Mutating a Minibinder Against a Phosphohistidine Phosphatase

A tryptophan on a loop marks the site considered here on the target, a phosphohistidine phosphatase from Flavobacteriaceae. The binder is a helical protein of 63 residues. All structures and changes in binding described below are computed, not measured.

Target sequence: MKEIHLIRHAKSSWDLPLPDHKRPLAQRGIMDAMNVGKSLIEKQLNVEAVYCSPSERTRQTADIILNETALKRLPFHYVDDLYDFHGNGLLSVIKSLPDVYNSVMVFGHNHAITWFVNNYTSHYFDNVPTCGYLNISFPISSWNELQKGVLLNHLFPKDLR

Starting binder sequence: MTKEERLALFRKAYEIAKKNPEYFSGESLKLFARAARDIENGEETEEQIKLADDVYGYFEKLQ

In silico complex, binder last:
């Protein structure tokens, strides 16, 4: 069995005209990431490694959530192909994950995340919101065998307010 | 801003974003397109109204 904890970055800021990959979190996004992180503590996540898009908004989201969940000690990898807005990059990264890991956390972007959950589970979301958390289990022994899995849980900031 | 001004803003933002991939991702393109569509369909949200103000300020600073 392989398992993914998939997180869309929190709400980003439009305060400054920065290149897209440099846009930071908005204040609402910081608060949402803290609230999601606190709620995830209760689930006692079994995560072995973290993979993160190199954008500032995903970096900040990961920093907050990993701090709240006490997962900062885990191996952490920036992966350029997670800076993906369609789904092919995300899919490629997941299929290439080391088989030594059975459970990973992945920080990425929409609509790659919405596309992935809609195509790789039996659930449908019109839109996975910013800072949305998805936990998906796959009946596979190797990441390169990736096929349709089961959405075990989801947690969206709106549900915590 | 009025509803018509917000619609014009999001349509312009979409066209600018298409031409400026360094500053705008595909996530931004879908965000602006969805906002314009929702305004046209009478389905605009409070979040989209606030977004219009943020995006307006962004483009002023981009100049």
């Amino acid at each position: 069995m392989k398992e993914i904890h998939l997180i869309r970055h929190a709400k980003s800021s439009w305060d400054l005209p920065l290149p897209d990959h440099k846009r930071p979190l908005a204040q609402r996004g910081i608060m949402d990431a803290m609230n999601v992180g606190k709620s995830l503590i209760e689930k006692q996540l079994n995560v072995e490694a973290v993979y993160c898009s190199p954008s500032e908004r995903t970096r900040q989201t990961a920093d907050i959530i990993l701090n709240e969940t006490a997962l900062k000690r885990l191996p952490f990898h920036y992966v350029d192909d997670l800076y993906d807005f369609h789904g092919n990059g995300l899919l490629s990264v997941i299929k290439s994950l080391p088989d030594v890991y059975n459970s990973v956390m992945v920080f990425g972007h929409n609509h790659a995340i919405t596309w992935f959950v809609n195509n790789y589970t039996s659930h449908y979301f019109d839109n996975v919101p910013t800072c949305g958390y998805l936990n998906i289990s796959f009946p596979i022994s190797s990441w390169n065998e990736l096929q349709k899995g089961v959405l075990l849980n989801h947690l969206f900031p709106k549900d915590l307010r | 801003m009025t509803k018509e001004e917000r619609l014009a803003l999001f349509r312009k933002a979409y066209e600018i974003a298409k031409k400026n991939p360094e500053y705008f991702s595909g996530e931004s393109l879908k965000l602006f397109a969805r906002a314009a569509r929702d305004i046209e369909n009478g389905e605009e949200t409070e979040e989209q109204i606030k977004l219009a103000d943020d995006v307006y300020g962004y483009f002023e600073k981009l100049q």

At the outset, the binder's Phe24, Phe32, Asp54 and Tyr58 gather around that tryptophan, Trp14, while its Glu27 forms salt bridges with target Arg8 and Arg57. Each step is made on, and compared with, the working design, meaning the best variant so far.

1. With K30Y, predicted binding improves greatly. Lys30, in the binder's second helix, rests against target His111; tyrosine keeps that contact and adds a hydrogen bond. The gain may owe as much to removing lysine from a site rich in basic residues as to tyrosine itself. The mutation is kept.

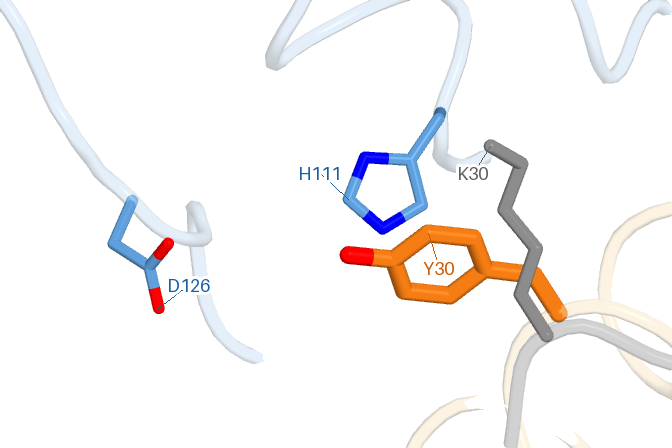
K30Y beside target His111 and Asp126, with the old side chain gray, the new one orange and target residues blue. Dashes in these pictures mark polar contacts in a single prediction; the discussion ignores those that don't recur across predictions.

2. S25L+F32M+K61P brings a large predicted loss in complex formation. Beforehand, binder Ser25 meets target Phe85, Phe32 meets Trp14, and Lys61 touches Pro17 and hydrogen-bonds to the Asp15 backbone. The variant cannot be placed reliably on the target. Proline may disrupt the third helix, but no single mutation can be blamed, and all are discarded.

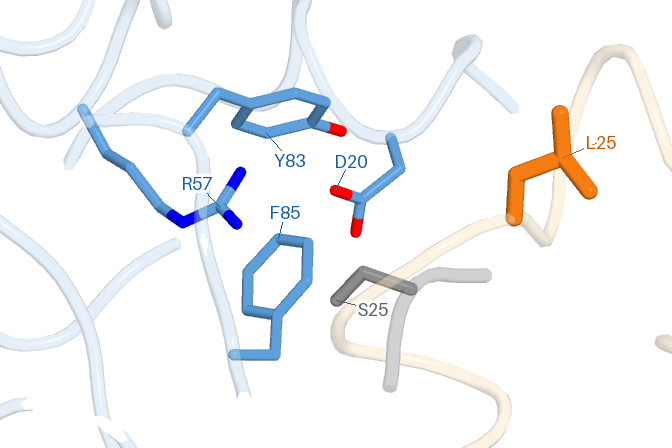
S25L with target Asp20, Arg57, Tyr83 and Phe85.

3. Variant R34K loses predicted affinity. Arg34, in the binder's second helix, forms a salt bridge with target Asp126, which the shorter lysine scarcely reaches. A new bridge from binder Glu47 to target Arg161 apparently fails to compensate, and arginine stays.

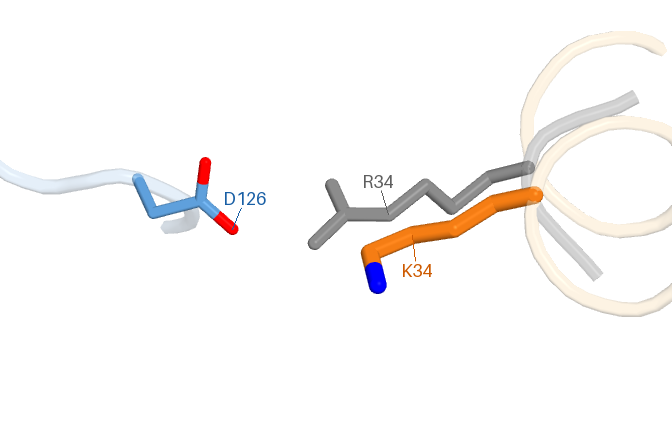
R34K beside target Asp126.

4. Under S28D+Y58F+F59L, modelled binding is better. In the binder's second helix, Ser28 only grazes the target, whereas Asp28 lies against target Trp14 and pairs with Arg23, despite the like charge of nearby Asp20. In the third helix, Phe58 gives up a hydrogen bond to the target's Leu18 backbone but still meets Trp14, Leu16 and Pro17; position 59 makes no lasting contact either way. Binder Leu51 and Val55 also close in on Trp14. The credit cannot be divided, and all three mutations are kept.

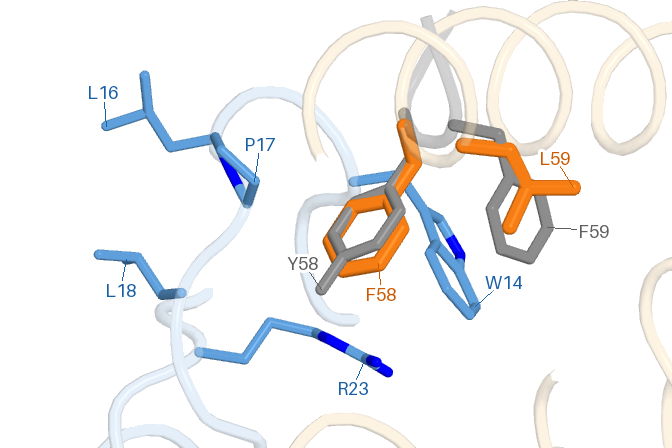
Y58F and F59L with target Trp14, Leu16, Pro17, Leu18 and Arg23.

5. As for Y56S, predicted binding is essentially unaffected. Neither side chain at this third-helix position holds a contact with the target, which probably explains the tolerance. The working design retains tyrosine.

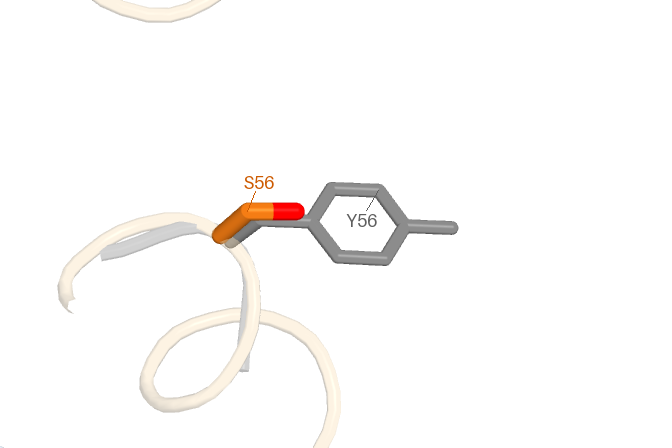
Y56S, with no target residue near enough to draw.

6. For F58W, the computed consequence is a loss of binding. Binder Phe58 lies against target Trp14, Leu16 and Pro17; tryptophan trades the packing against Leu16 for a hydrogen bond to its backbone. The smaller, wholly nonpolar ring seems to fit this loop better, and it remains.

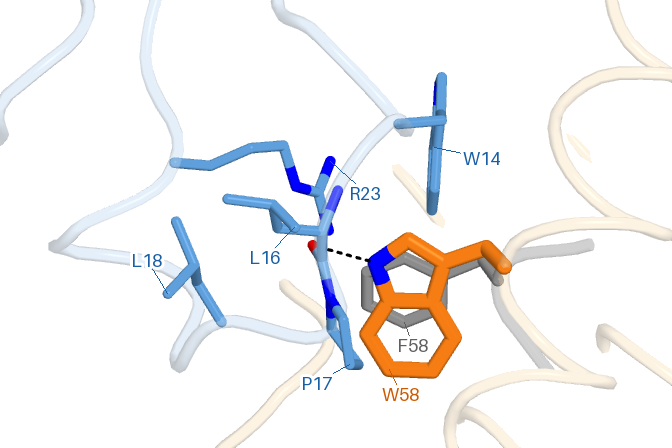
F58W with target Trp14, Leu16, Pro17, Leu18 and Arg23.

7. Variant Y23W shows parity in predicted affinity. Either ring at this binder loop position covers target Pro17, Leu18 and Pro19, so tyrosine appears large enough for this nonpolar stretch. The mutation is not adopted.

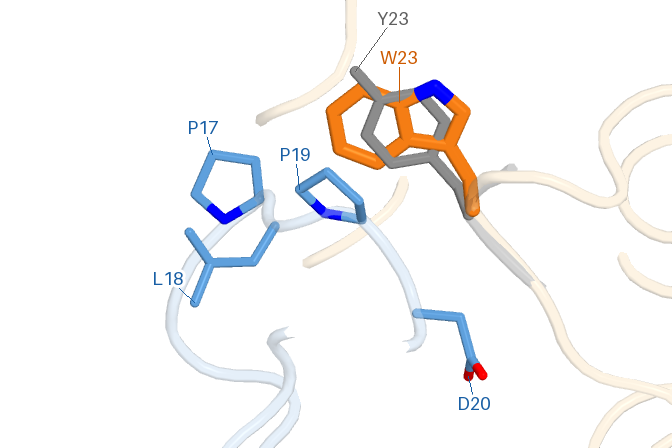
Y23W alongside target Pro17, Leu18, Pro19 and Asp20.

8. Under D28L, binding is expected to be far worse. Leucine still touches target Trp14 but cannot form the salt bridge with Arg23. Contacts also lapse between binder Phe24 and target Trp14, Glu27 and His109, and Glu47 and Arg28. Binder Asp28, which is retained, may therefore help seat the wider interface.

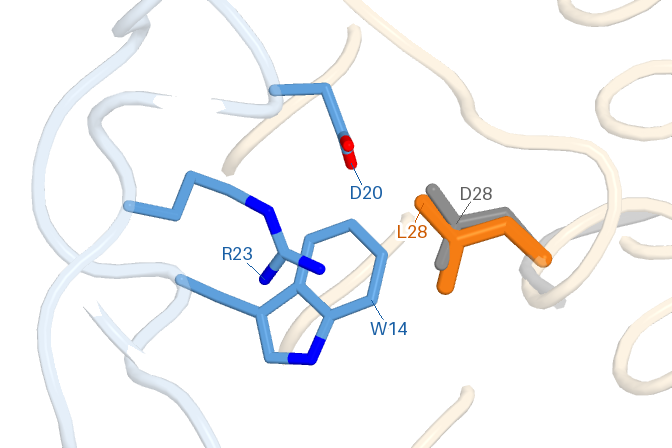
D28L with target Trp14, Asp20 and Arg23.

9. With Y30T, predicted binding holds about level. Threonine meets target His111 as tyrosine does, and binder Arg34 gains a hydrogen bond to the backbone of target Asp126. An aromatic ring thus seems unnecessary here, although the working design keeps Tyr30.

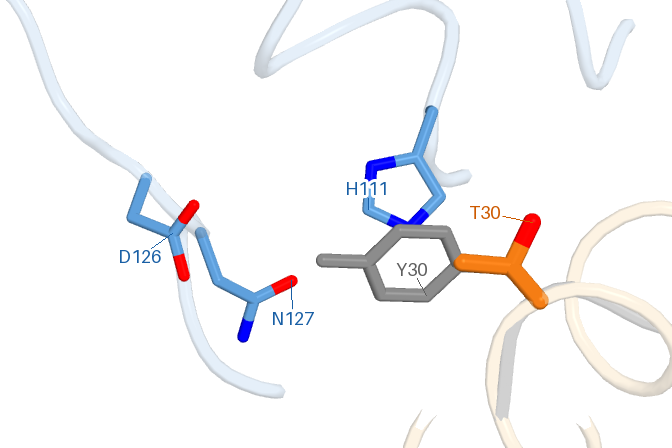
Y30T near target His111, Asp126 and Asn127.

10. E22K makes no real difference to modelled complex formation. This binder loop residue hydrogen-bonds to target Asp20 backbone to backbone, which plausibly explains why its charge can be reversed. Lysine adds a contact with target Pro19 to no evident benefit, and glutamate stays.

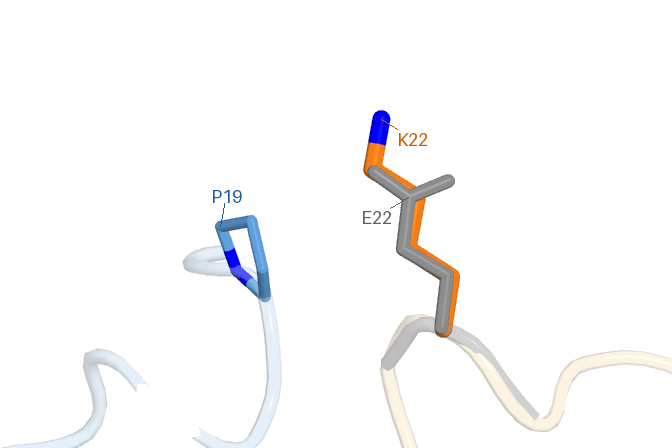
E22K beside target Pro19.

11. Variant V55F suffers a large loss of predicted affinity. Both valine and phenylalanine reach target Trp14 from the binder's third helix, so the contacts alone do not explain the result. Crowding by the larger side chain is one possibility. Valine is retained.

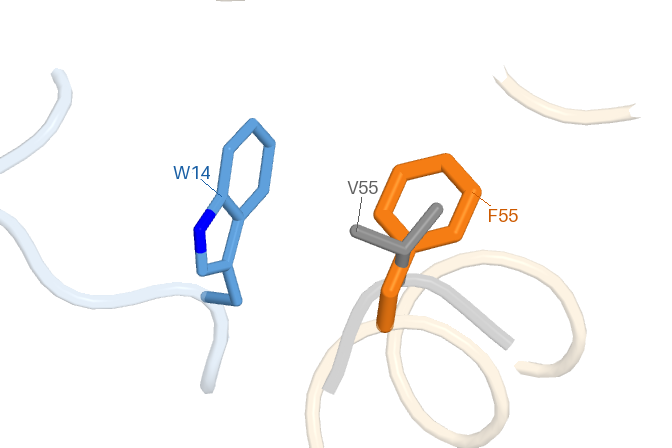
V55F beside target Trp14.

12. Under G26A+D28S+R34F, computed binding is worse. In the binder's second helix, Ala26 meets target Phe85 more fully than glycine does, Ser28 forfeits the bridge to target Arg23, and Phe34 exchanges the bridge to target Asp126 for contact with His111. Binder Glu27, Glu47 and Leu51 also lose their respective interactions with target His109, Arg28 and Trp14. The lost charge pairs are a likely cause, though the mutations are not separated. None is kept.

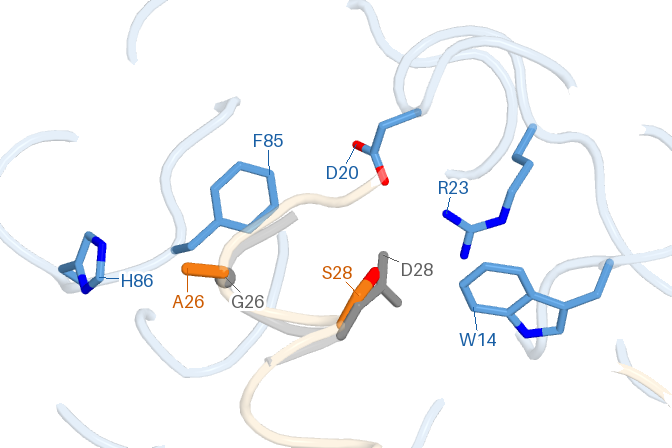
D28S and G26A with target Trp14, Asp20, Arg23, Phe85 and His86.

13. In the case of Y30F, predicted binding is about the same. Phenylalanine preserves the contact with target His111, so the hydroxyl looks dispensable. Together with the threonine variant, this suggests that step 1 gains mainly by removing lysine. Binder Tyr30 remains.

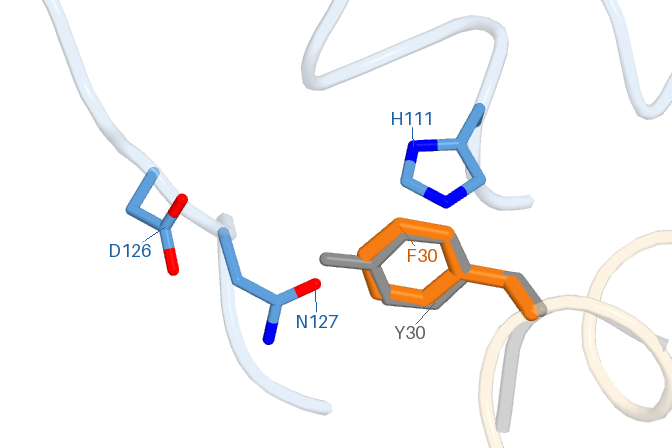
Y30F near target His111, Asp126 and Asn127.

14. L31D yields a predicted gain in complex formation. Leu31, in the binder's second helix, only brushes target Trp14, whereas aspartate forms a salt bridge with target Arg8. Binder Glu27 also settles against Arg8, and binder Arg34 leaves target Asp126 to touch and hydrogen-bond with Asn127. A further carboxylate probably suits this basic region, and the mutation joins the working design.

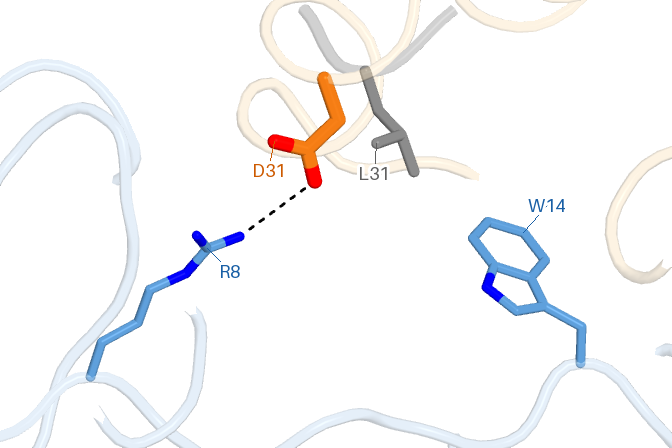
L31D with target Arg8 and Trp14.

15. Variant L62T is on a par with the working design in predicted affinity. Either residue touches target Pro17 from the end of the third helix. Binder Arg34 loses its hydrogen bond to target Asn127, and binder Lys61 its contact with Pro17, at no apparent cost. Leucine stays.

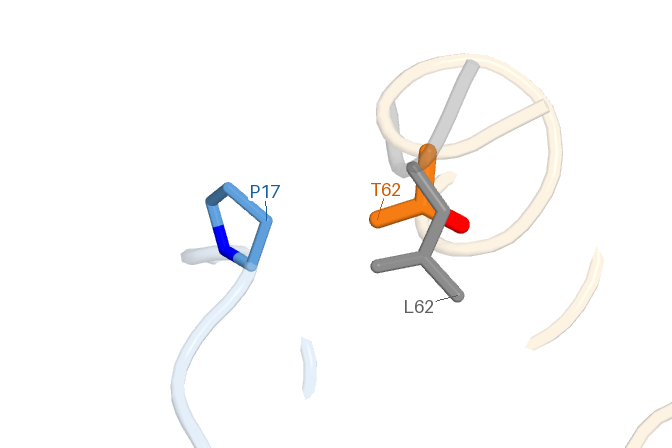
L62T beside target Pro17.

16. Under K50W, modelled binding is little changed. Lys50, in the binder's third helix, has no stable partner on the target. Tryptophan reaches target Arg28, but binder Val55 parts from Trp14, and the effects may offset each other. The mutation is set aside.

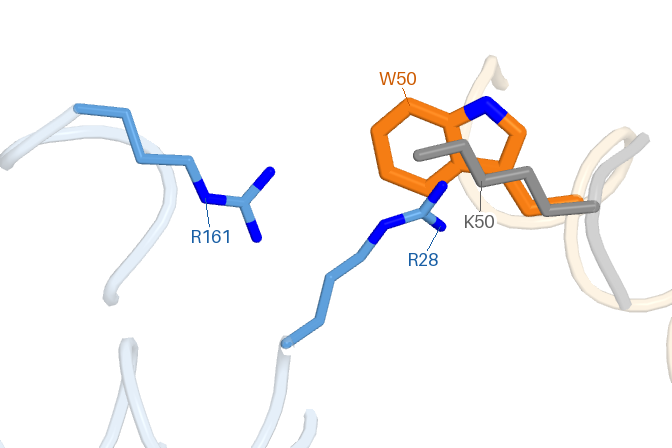
K50W with target Arg28 and Arg161.

17. With E47L, predicted binding is largely unaffected. Glu47, in the binder's third helix, forms salt bridges with target Arg28 and Arg161, while leucine merely skims Arg28. These bridges may barely repay the cost of taking their charges out of water. Glutamate is retained.

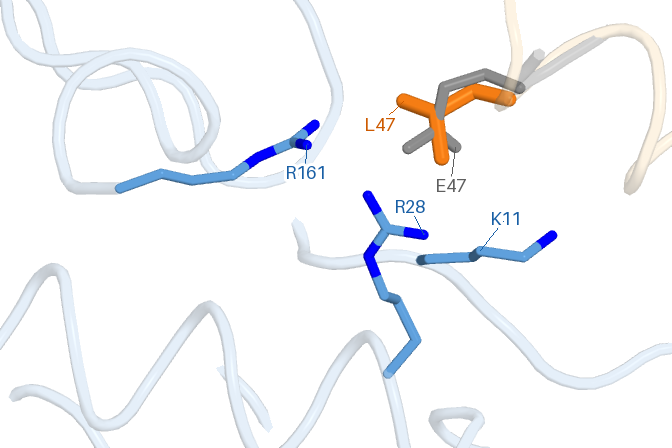
E47L with target Lys11, Arg28 and Arg161.

The best design overall is that of step 14, which carries S28D+K30Y+L31D+Y58F+F59L and is predicted to bind far better than the start.

Final binder sequence: MTKEERLALFRKAYEIAKKNPEYFSGEDLYDFARAARDIENGEETEEQIKLADDVYGFLEKLQ

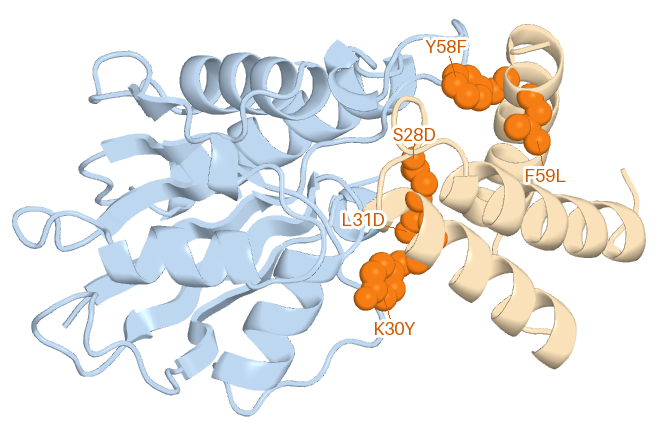
The final complex, with the target pale blue, the binder pale orange and side chains that differ from the start as orange spheres.

The predictions favor a binder that offers acidic side chains to the target's Arg8 and Arg23, from Asp31 and Asp28 respectively. Both outperform leucine at the same position. Binder Glu27 also engages target Arg8 and Arg57, though no step tests it. Salt bridges are not equally valuable: those of binder Glu47 appear dispensable. At binder position 34, arginine is preferred to lysine. At position 30, facing target His111, tyrosine, phenylalanine and threonine serve about equally, and lysine is best avoided.

Around target Trp14 and its loop, the predictions favor nonpolar side chains of fitting size: valine over phenylalanine at binder position 55, and phenylalanine over tryptophan at 58. Binder positions 22, 23, 50, 56 and 62 tolerate the replacements tried without benefiting. The main things to avoid are extra bulk against Trp14, loss of the binder's Asp28, and the combination S25L+F32M+K61P, which alters interface residues while putting proline in a helix.